Designing a minibinder against a HicB-like antitoxin

The target is a HicB-like antitoxin protein, or possibly one domain of it, from a toxin-antitoxin system in Thermoproteota.

Target sequence: MNERVREFSVVILEDESGGYIAVVPELPGCHTQGDSLDEVIKNVREAIELYLESLSEEEKKELLSRRVVGLQRVKAVA

The starting design is an 88-residue minibinder: GRIVTVAVNGNGIIVVFDPEDPDAYVPYDKSKSATERIIDFLRSYPGDVKVNLVVTTKEKDLDKAERLVAEVKKESGLEVESEIIIRN

The predicted pose of the binder on its target:
């Protein structure tokens, strides 16, 4: 963990194989998996840190300029 | 044109930054190494895509990171530029 801590939103999805997938809406392509909720949360923290280390300072500034405001469930005909 | 960044650490966590496909990711596969998963993923891309490969590693694992880089460069079928970042 680096010296400055920031919060990122994480969406956790069920995987077809019975595990979990974590996605990070603020960081496109930052996906990870785990067999349990504890594991996927640990893995997504590592994935976020790795993702940010791989970016230029310009790329980081652009991605981090906006934050997720909320998660809303909306009903629609399927 | 298109540059795709793939980052991997010593625990086999792989992330992808592709500004033209925000849904891109490397599928998890317990039967394959992180190296194999990265190579298989990159082979699905058109041949003119360039790759920025970032490997974060502890110093004790530098030889493994160098082998991963060499294999991806050799087998991915794409132009790969690489960076190894040491974090102890």
């Amino acid at each position: 963990m680096n010296e400055r801590v920031r919060e990122f939103s994480v969406v956790i999805l069920e995987d077809e194989s019975g595990g979990y997938i974590a996605v990070v809406p603020e960081l496109p392509g930052c996906h990870t998996q785990g067999d349990s909720l504890d594991e996927v949360i640990k893995n997504v923290r590592e994935a976020i840190e790795l993702y940010l280390e791989s970016l230029s300072e310009e790329e980081k500034k652009e991605l981090l300029s906006r934050r997720v405001v909320g998660l809303q469930r909306v009903k629609a005909v399927a | 044109g298109r540059i795709v960044t793939v980052a991997v650490n010593g625990n086999g966590i792989i992330v992808v930054f592709d500004p033209e496909d925000p849904d891109a990711y490397v599928p998890y596969d317990k039967s394959k190494s992180a190296t194999e998963r990265i190579i298989d993923f990159l082979r699905s891309y058109p041949g003119d895509v360039k790759v920025n490969l970032v490997v974060t590693t502890k110093e004790k694992d530098l030889d493994k990171a160098e082998r991963l880089v060499a294999e991806v460069k050799k087998e991915s079928g794409l132009e790969v530029e690489s960076e190894i970042i040491i974090r102890n």

The site on the target combines a helical face, running from Asn43 to Ser54, with a neighboring loop and strand, from Pro28 to Gln33. The minibinder meets it with its own strands and loops. Every structure and binding effect described here is a computed prediction, and none is an experimental finding. Each design mutates the binder and is compared with the parent, the best design so far, which stays in place unless a replacement is stated.

What happens when Ala7Pro, Val16Leu and Ala24Lys are made together? Result: the combination is predicted to impair binding. In the parent, Ala7 rests on target Leu50, Val16 forms a backbone hydrogen bond with target Gly29, and Ala24 grazes that glycine. The variant cannot be placed reliably on the target. Proline lacks the backbone NH that strands use for pairing, so it is a plausible culprit, but the three effects cannot be separated.

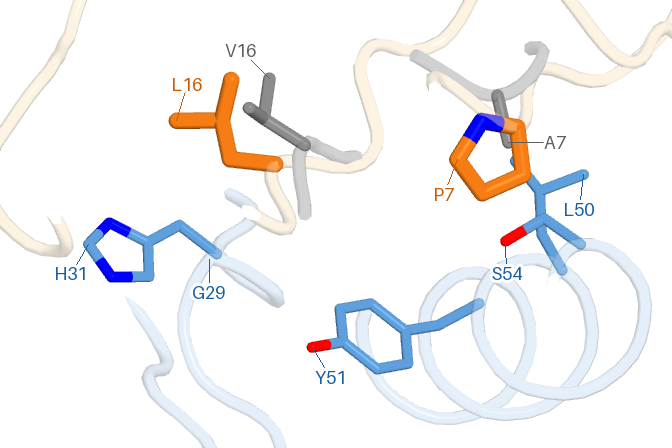
Val16Leu and Ala7Pro are laid onto the parent's pose near target Gly29 and Leu50, with old side chains gray, new ones orange and target residues blue. Each close-up shows one of several predicted models, with close polar atoms joined by dashes; the text follows the consensus of the predictions, so the two can differ.

How does Phe17Gly, in the binder's second strand, fare? Result: it ranks lower. The phenylalanine lies against target Tyr51, Leu55 and Glu59, and without it the binding arrangement becomes uncertain. Glycine probably leaves this largely nonpolar patch uncovered and may also loosen the strand.

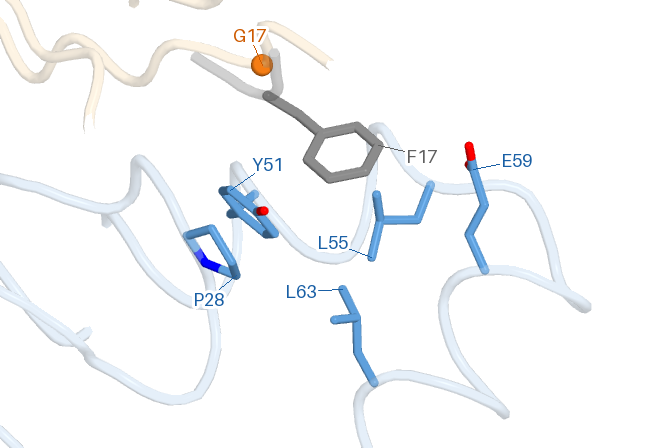
Phe17Gly is shown with target Tyr51, Leu55 and Glu59.

What does reversing a loop charge with Lys30Asp do? Result: the design ranks about level with the parent. Lys30 forms a salt bridge with target Asp35, whereas the aspartate makes no lasting contact. The bridge seems to contribute little, as is common for charge pairs exposed to water.

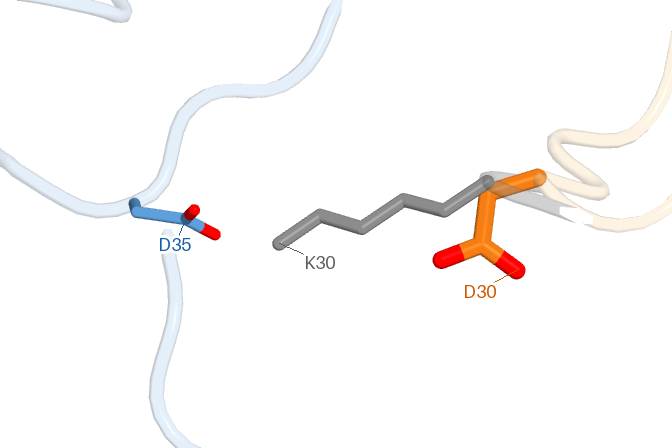
Lys30Asp is shown with target Asp35.

What is the effect of Val8Tyr in the first strand? Result: it is disfavored by the calculation. Val8 only brushes target Leu50, yet the tyrosine variant has no dependable placement. So faint a contact does not explain the loss, though the large ring may disturb the binder's own packing.

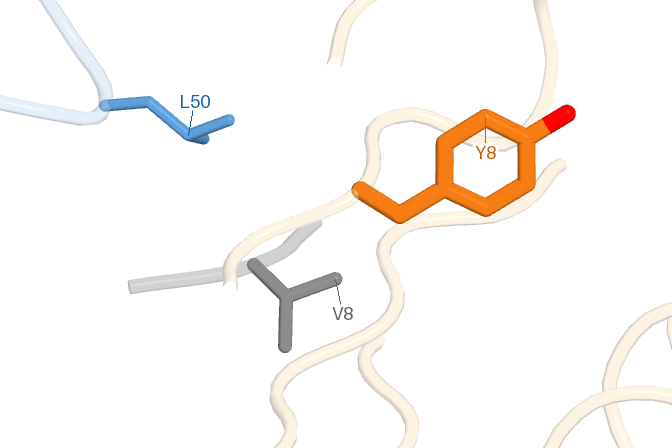
Val8Tyr is shown with target Leu50.

How do Ile13Val, Phe17Glu and Lys30Gln behave as a set? Result: they are predicted to diminish binding sharply. In the parent, Ile13 fits against target Asn43, Ala47 and Leu50, Phe17 covers the Tyr51 patch, and Lys30 pairs with target Asp35. The variant's pose is unresolved. Shortening residue 13 and putting an acid near target Glu59 could both be costly, but neither is tested alone.

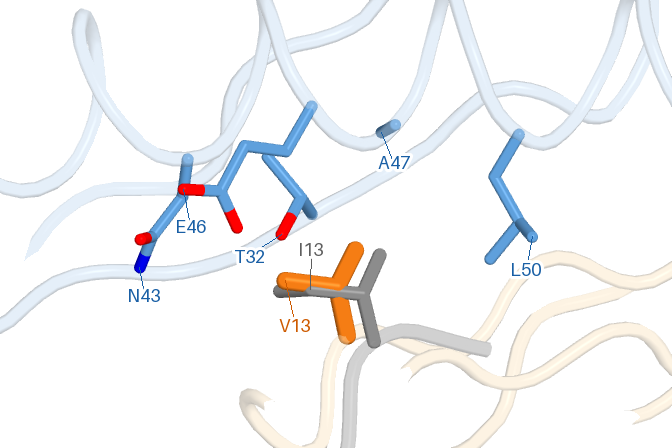
Ile13Val is shown with target Asn43, Ala47 and Leu50.

What follows from Arg87Ser in the fourth strand? Result: predicted binding is essentially unchanged. The arginine's salt bridge with target Glu53 disappears, and serine forms nothing steady in its place. Like the charge pair at binder position 30, this one appears dispensable.

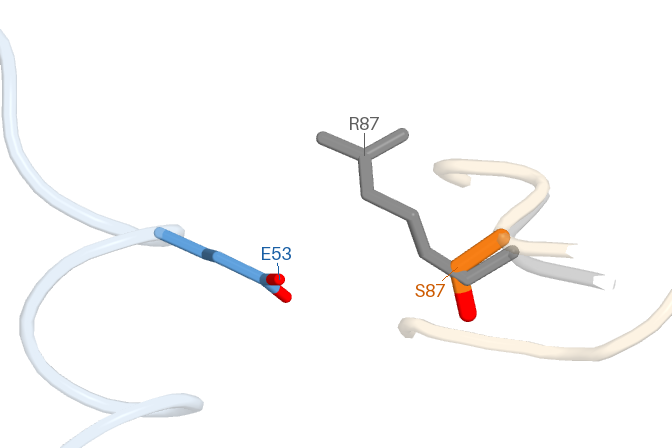
Arg87Ser is shown with target Glu53.

What does Ile13Phe do in the second strand? Result: it scores far below the parent. Isoleucine sits against target Asn43, Ala47 and Leu50, while phenylalanine leaves the complex without a trustworthy pose. Both side chains are hydrophobic, which suggests that the broad, rigid phenyl ring is the wrong shape for this spot.

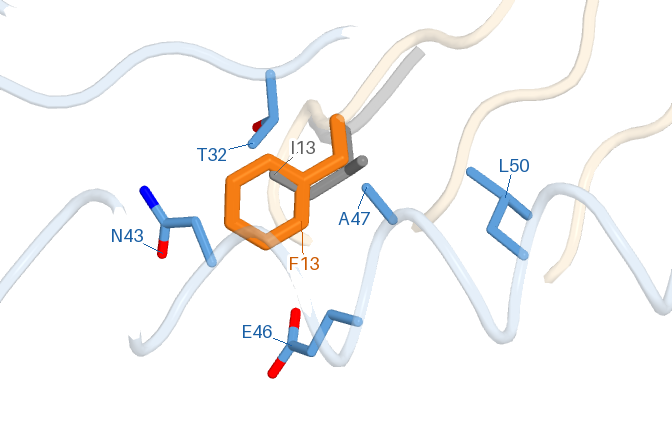
Ile13Phe is shown with target Asn43, Ala47 and Leu50.

How does Asn52Phe, in the third strand, compare? Result: it is strongly disfavored by the calculation. Asn52 makes only glancing contact with target Ser54, and the variant cannot be positioned with confidence. The contacts offer no clear reason for so large an effect.

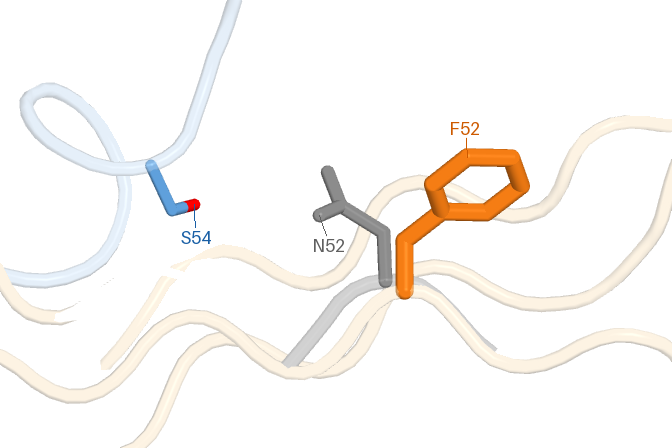
Asn52Phe is laid onto the parent's pose beside target Ser54.

What happens with the loop mutation Tyr25His? Result: it scores about the same as the parent. Histidine lies against target His31 just as tyrosine does. A flat ring seems to be enough for this contact, with no particular need for the tyrosine hydroxyl.

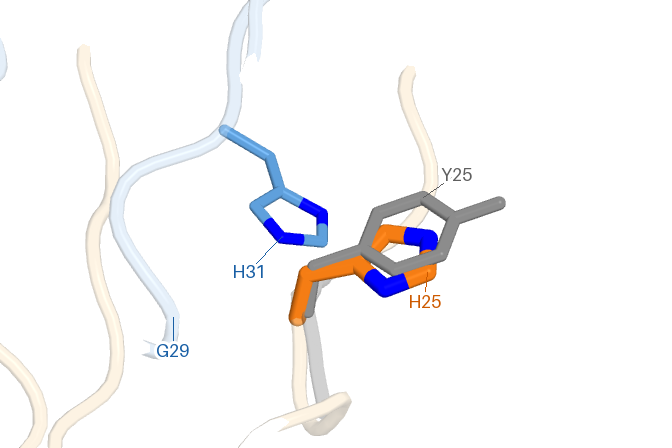
Tyr25His is shown with target Gly29 and His31.

Where does Ile13Ala rank? Result: it ranks far lower than the parent. A single methyl group replaces the side chain that meets target Asn43, Ala47 and Leu50, and no convincing complex emerges. Alanine is probably too short to reach across to the helix.

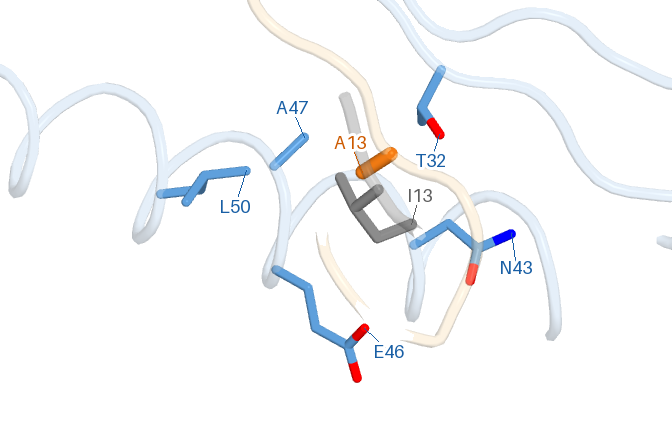
Ile13Ala is shown with target Asn43, Ala47 and Leu50.

And what of Ile13Pro at the same position? Result: it is predicted to impair binding severely. The docking again becomes uncertain once isoleucine's contacts with the target helix are taken away. Proline has little reach, and its constrained backbone may also distort the second strand.

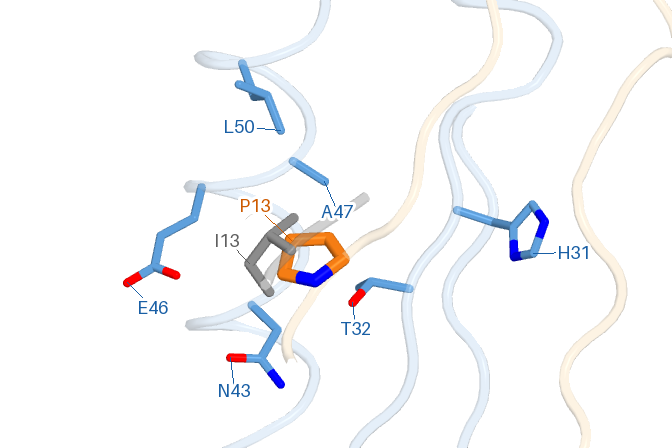
Ile13Pro is shown with target His31, Asn43, Ala47 and Leu50.

What comes of combining Ala7Leu, Asn9His and Ile13Val? Result: the design scores far below the parent. All three original residues touch target Leu50, and Asn9 also hydrogen-bonds to target Glu46. With this cluster altered, no reliable pose is found. Both designs carrying Ile13Val do badly, but each has other mutations, so valine cannot be singled out.

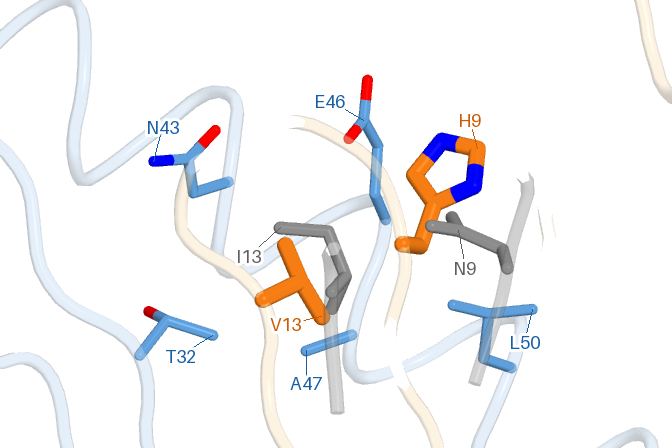
Ile13Val and Asn9His are shown with target Glu46, Ala47 and Leu50.

How does Phe17Lys affect the design? Result: it is predicted to leave binding about the same. Lysine keeps the contacts with target Tyr51 and Leu55, gives up Glu59, and hydrogen-bonds to the backbone of target Ser54. Binder Asn11 also settles against target Glu46. Lysine's long hydrocarbon stem probably stands in for the ring, providing cover that glycine cannot.

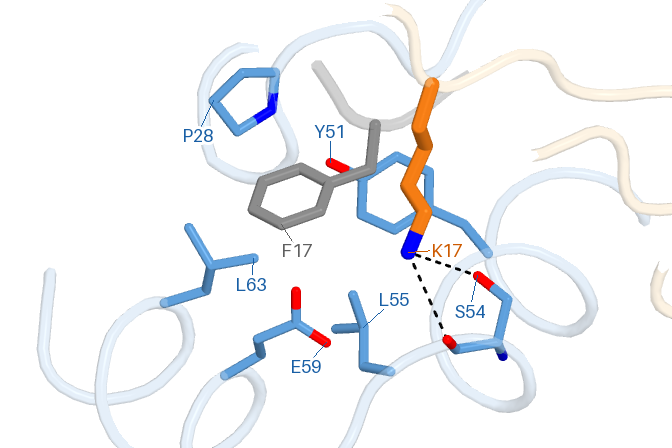
Phe17Lys is shown with target Tyr51, Ser54 and Leu55.

What is the outcome of Ala7Tyr in the first strand? Result: it is predicted to diminish binding greatly. Alanine rests against target Leu50, but the tyrosine variant has no well-defined position on the target. There may be too little room here for a large side chain.

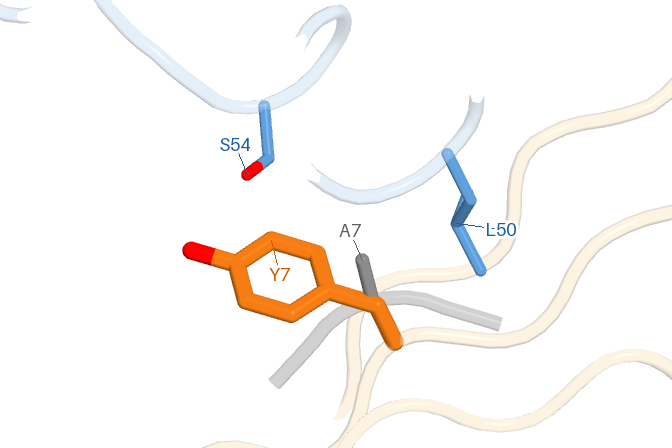
Ala7Tyr is shown with target Leu50 and Ser54.

How do Val8Ile, Ile13His and Tyr25Phe fare together? Result: the design ranks roughly even with the parent. Ile8 skims target Leu50 as valine does, and Phe25 keeps the ring contact with target His31. His13 retains target Asn43 but trades Ala47 and Leu50 for Glu46, which it both touches and hydrogen-bonds to. Meanwhile binder Asn9 loses its hydrogen bond to Glu46, and binder Thr56 gains contact with Leu50. Histidine's polar ring may compensate in a way that phenylalanine cannot, although it is seen only alongside these other mutations.

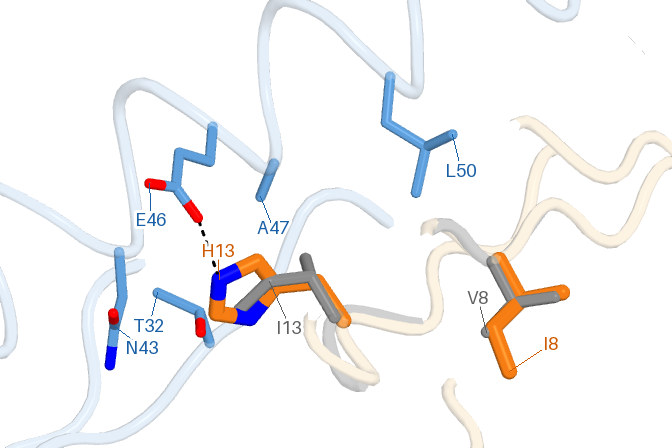
Ile13His and Val8Ile are shown with target Asn43, Glu46 and Leu50.

What does Phe17Trp do? Result: it is predicted to boost binding greatly, and this design becomes the parent. Tryptophan keeps target Tyr51 and Leu55, lets go of Glu59, and reaches Pro28 and Leu63. The larger ring probably buries more nonpolar surface, enough to outweigh the loss of the backbone hydrogen bond between binder Pro22 and target Gly29.

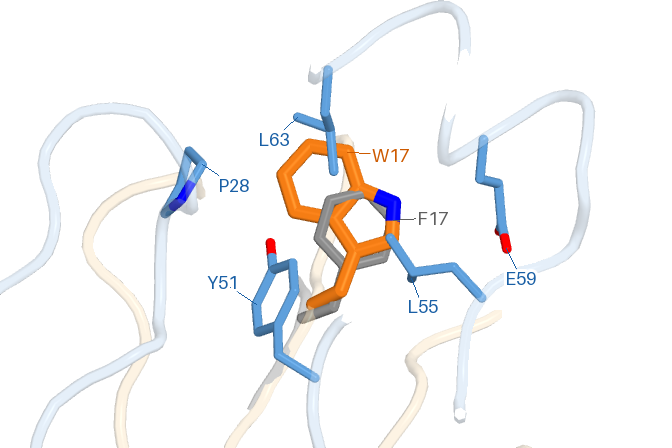
Phe17Trp is shown with target Pro28, Tyr51, Leu55 and Leu63.

What happens when Arg43Lys is made in the binder's first helix? Result: it scores on a par with the new parent. Neither side chain makes a persistent contact with the target. The mutation preserves a positive charge away from the interface, which likely explains the lack of effect.

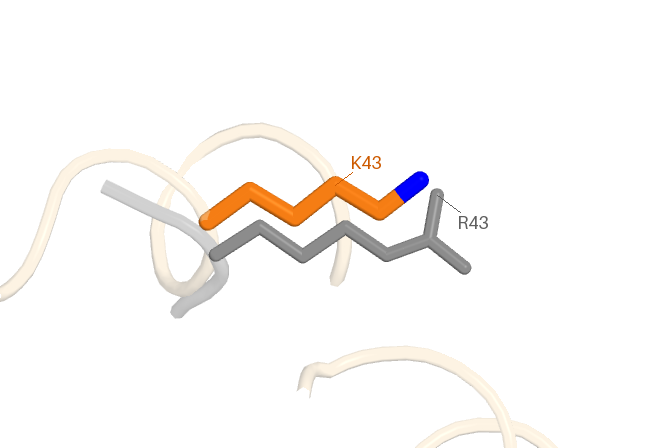
Arg43Lys is shown with no target residue close enough to be drawn.

What is the joint effect of Val16Ala, Trp17Tyr and Thr56Arg? Result: the set is predicted to improve binding, and all three mutations are carried into a new parent. Ala16 keeps the hydrogen bond to target Gly29, which uses only backbone atoms. Tyr17 retains target Tyr51, Leu55 and Leu63 while exchanging Pro28 for Glu59. Thr56 only grazes target Leu50 and Glu53 in the tryptophan design, whereas Arg56 lies along Leu50 and forms a salt bridge with Glu53. Binder Tyr25 also gains contact with Gly29. Arginine's nonpolar stem and charged tip plausibly suit this pair of target residues, but the gain belongs to the set as a whole.

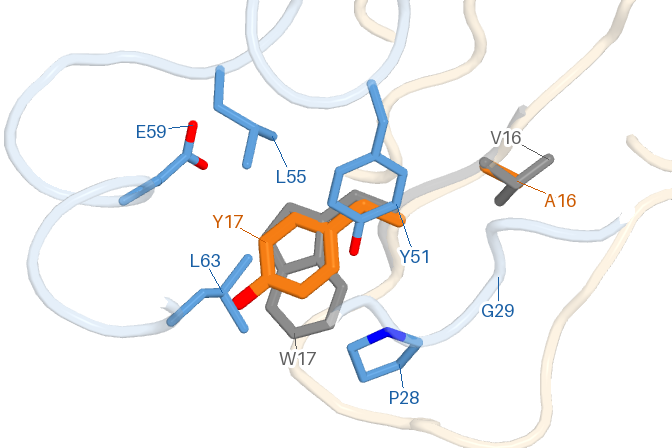
Trp17Tyr and Val16Ala are shown with target Gly29, Tyr51, Leu55, Glu59 and Leu63.

How does Ala7Lys fare on this parent? Result: it ranks lower. Lysine keeps alanine's contact with target Leu50, adds Tyr51, and hydrogen-bonds to the backbone of target Tyr51 and Glu53. However, binder Tyr17 loses target Leu55, Glu59 and Leu63, picking up Pro28 instead. The longer side chain seems to make its new contacts at the expense of more valuable packing nearby.

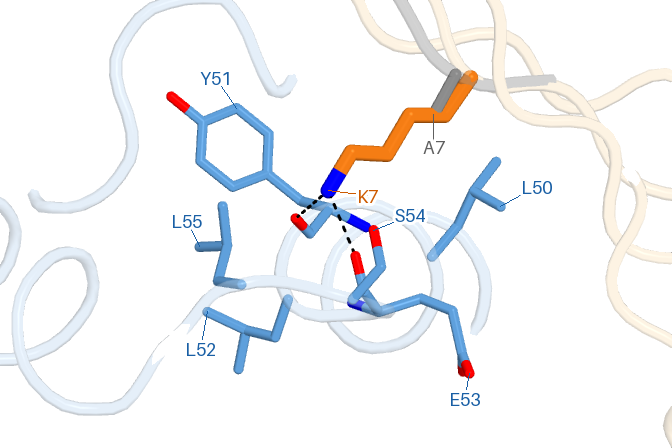
Ala7Lys is shown with target Leu50, Tyr51 and Glu53.

The best design overall differs from the start by Val16Ala, Phe17Tyr and Thr56Arg. It ranks far higher than the starting design, and its interface is predicted with confidence.

Final sequence: GRIVTVAVNGNGIIVAYDPEDPDAYVPYDKSKSATERIIDFLRSYPGDVKVNLVVRTKEKDLDKAERLVAEVKKESGLEVESEIIIRN

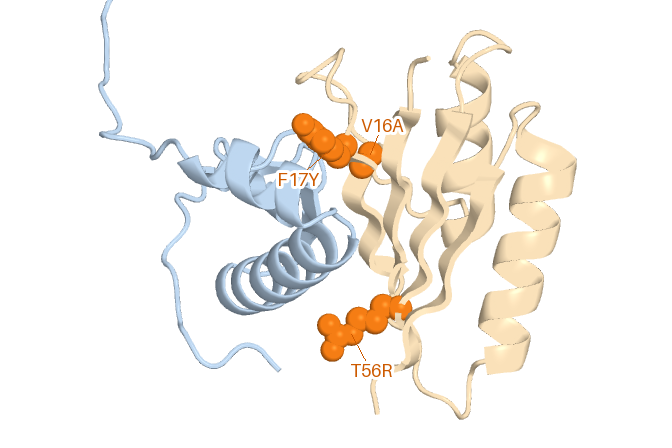
The whole final complex is shown with the target pale blue, the binder pale orange and the side chains that differ from the start as orange spheres.

For this target, the predictions favor an interface built around the binder's second strand. Position 17 does best with a large aromatic side chain against target Tyr51, Leu55 and Leu63: tryptophan gives a large gain by itself, and tyrosine serves in the best combination. Position 13 favors isoleucine against the target helix, with histidine tolerated in one combination. Val15 is never varied, but it lies between them, against target Cys30, Ala47, Leu50 and Tyr51. Position 16 supplies a backbone hydrogen bond to target Gly29, for which alanine suffices.

Around this center, the predictions favor a small alanine at binder position 7 and accept several flat rings at position 25. The best design also has Asn9 and Asn11 hydrogen-bonding to target Glu46, and Arg56 spanning target Leu50 and Glu53. The salt bridges from binder positions 30 and 87 appear to matter little. The calculations argue against glycine at position 17, against alanine, proline or phenylalanine at 13, against tyrosine or lysine at 7, and against tyrosine at 8 or phenylalanine at 52.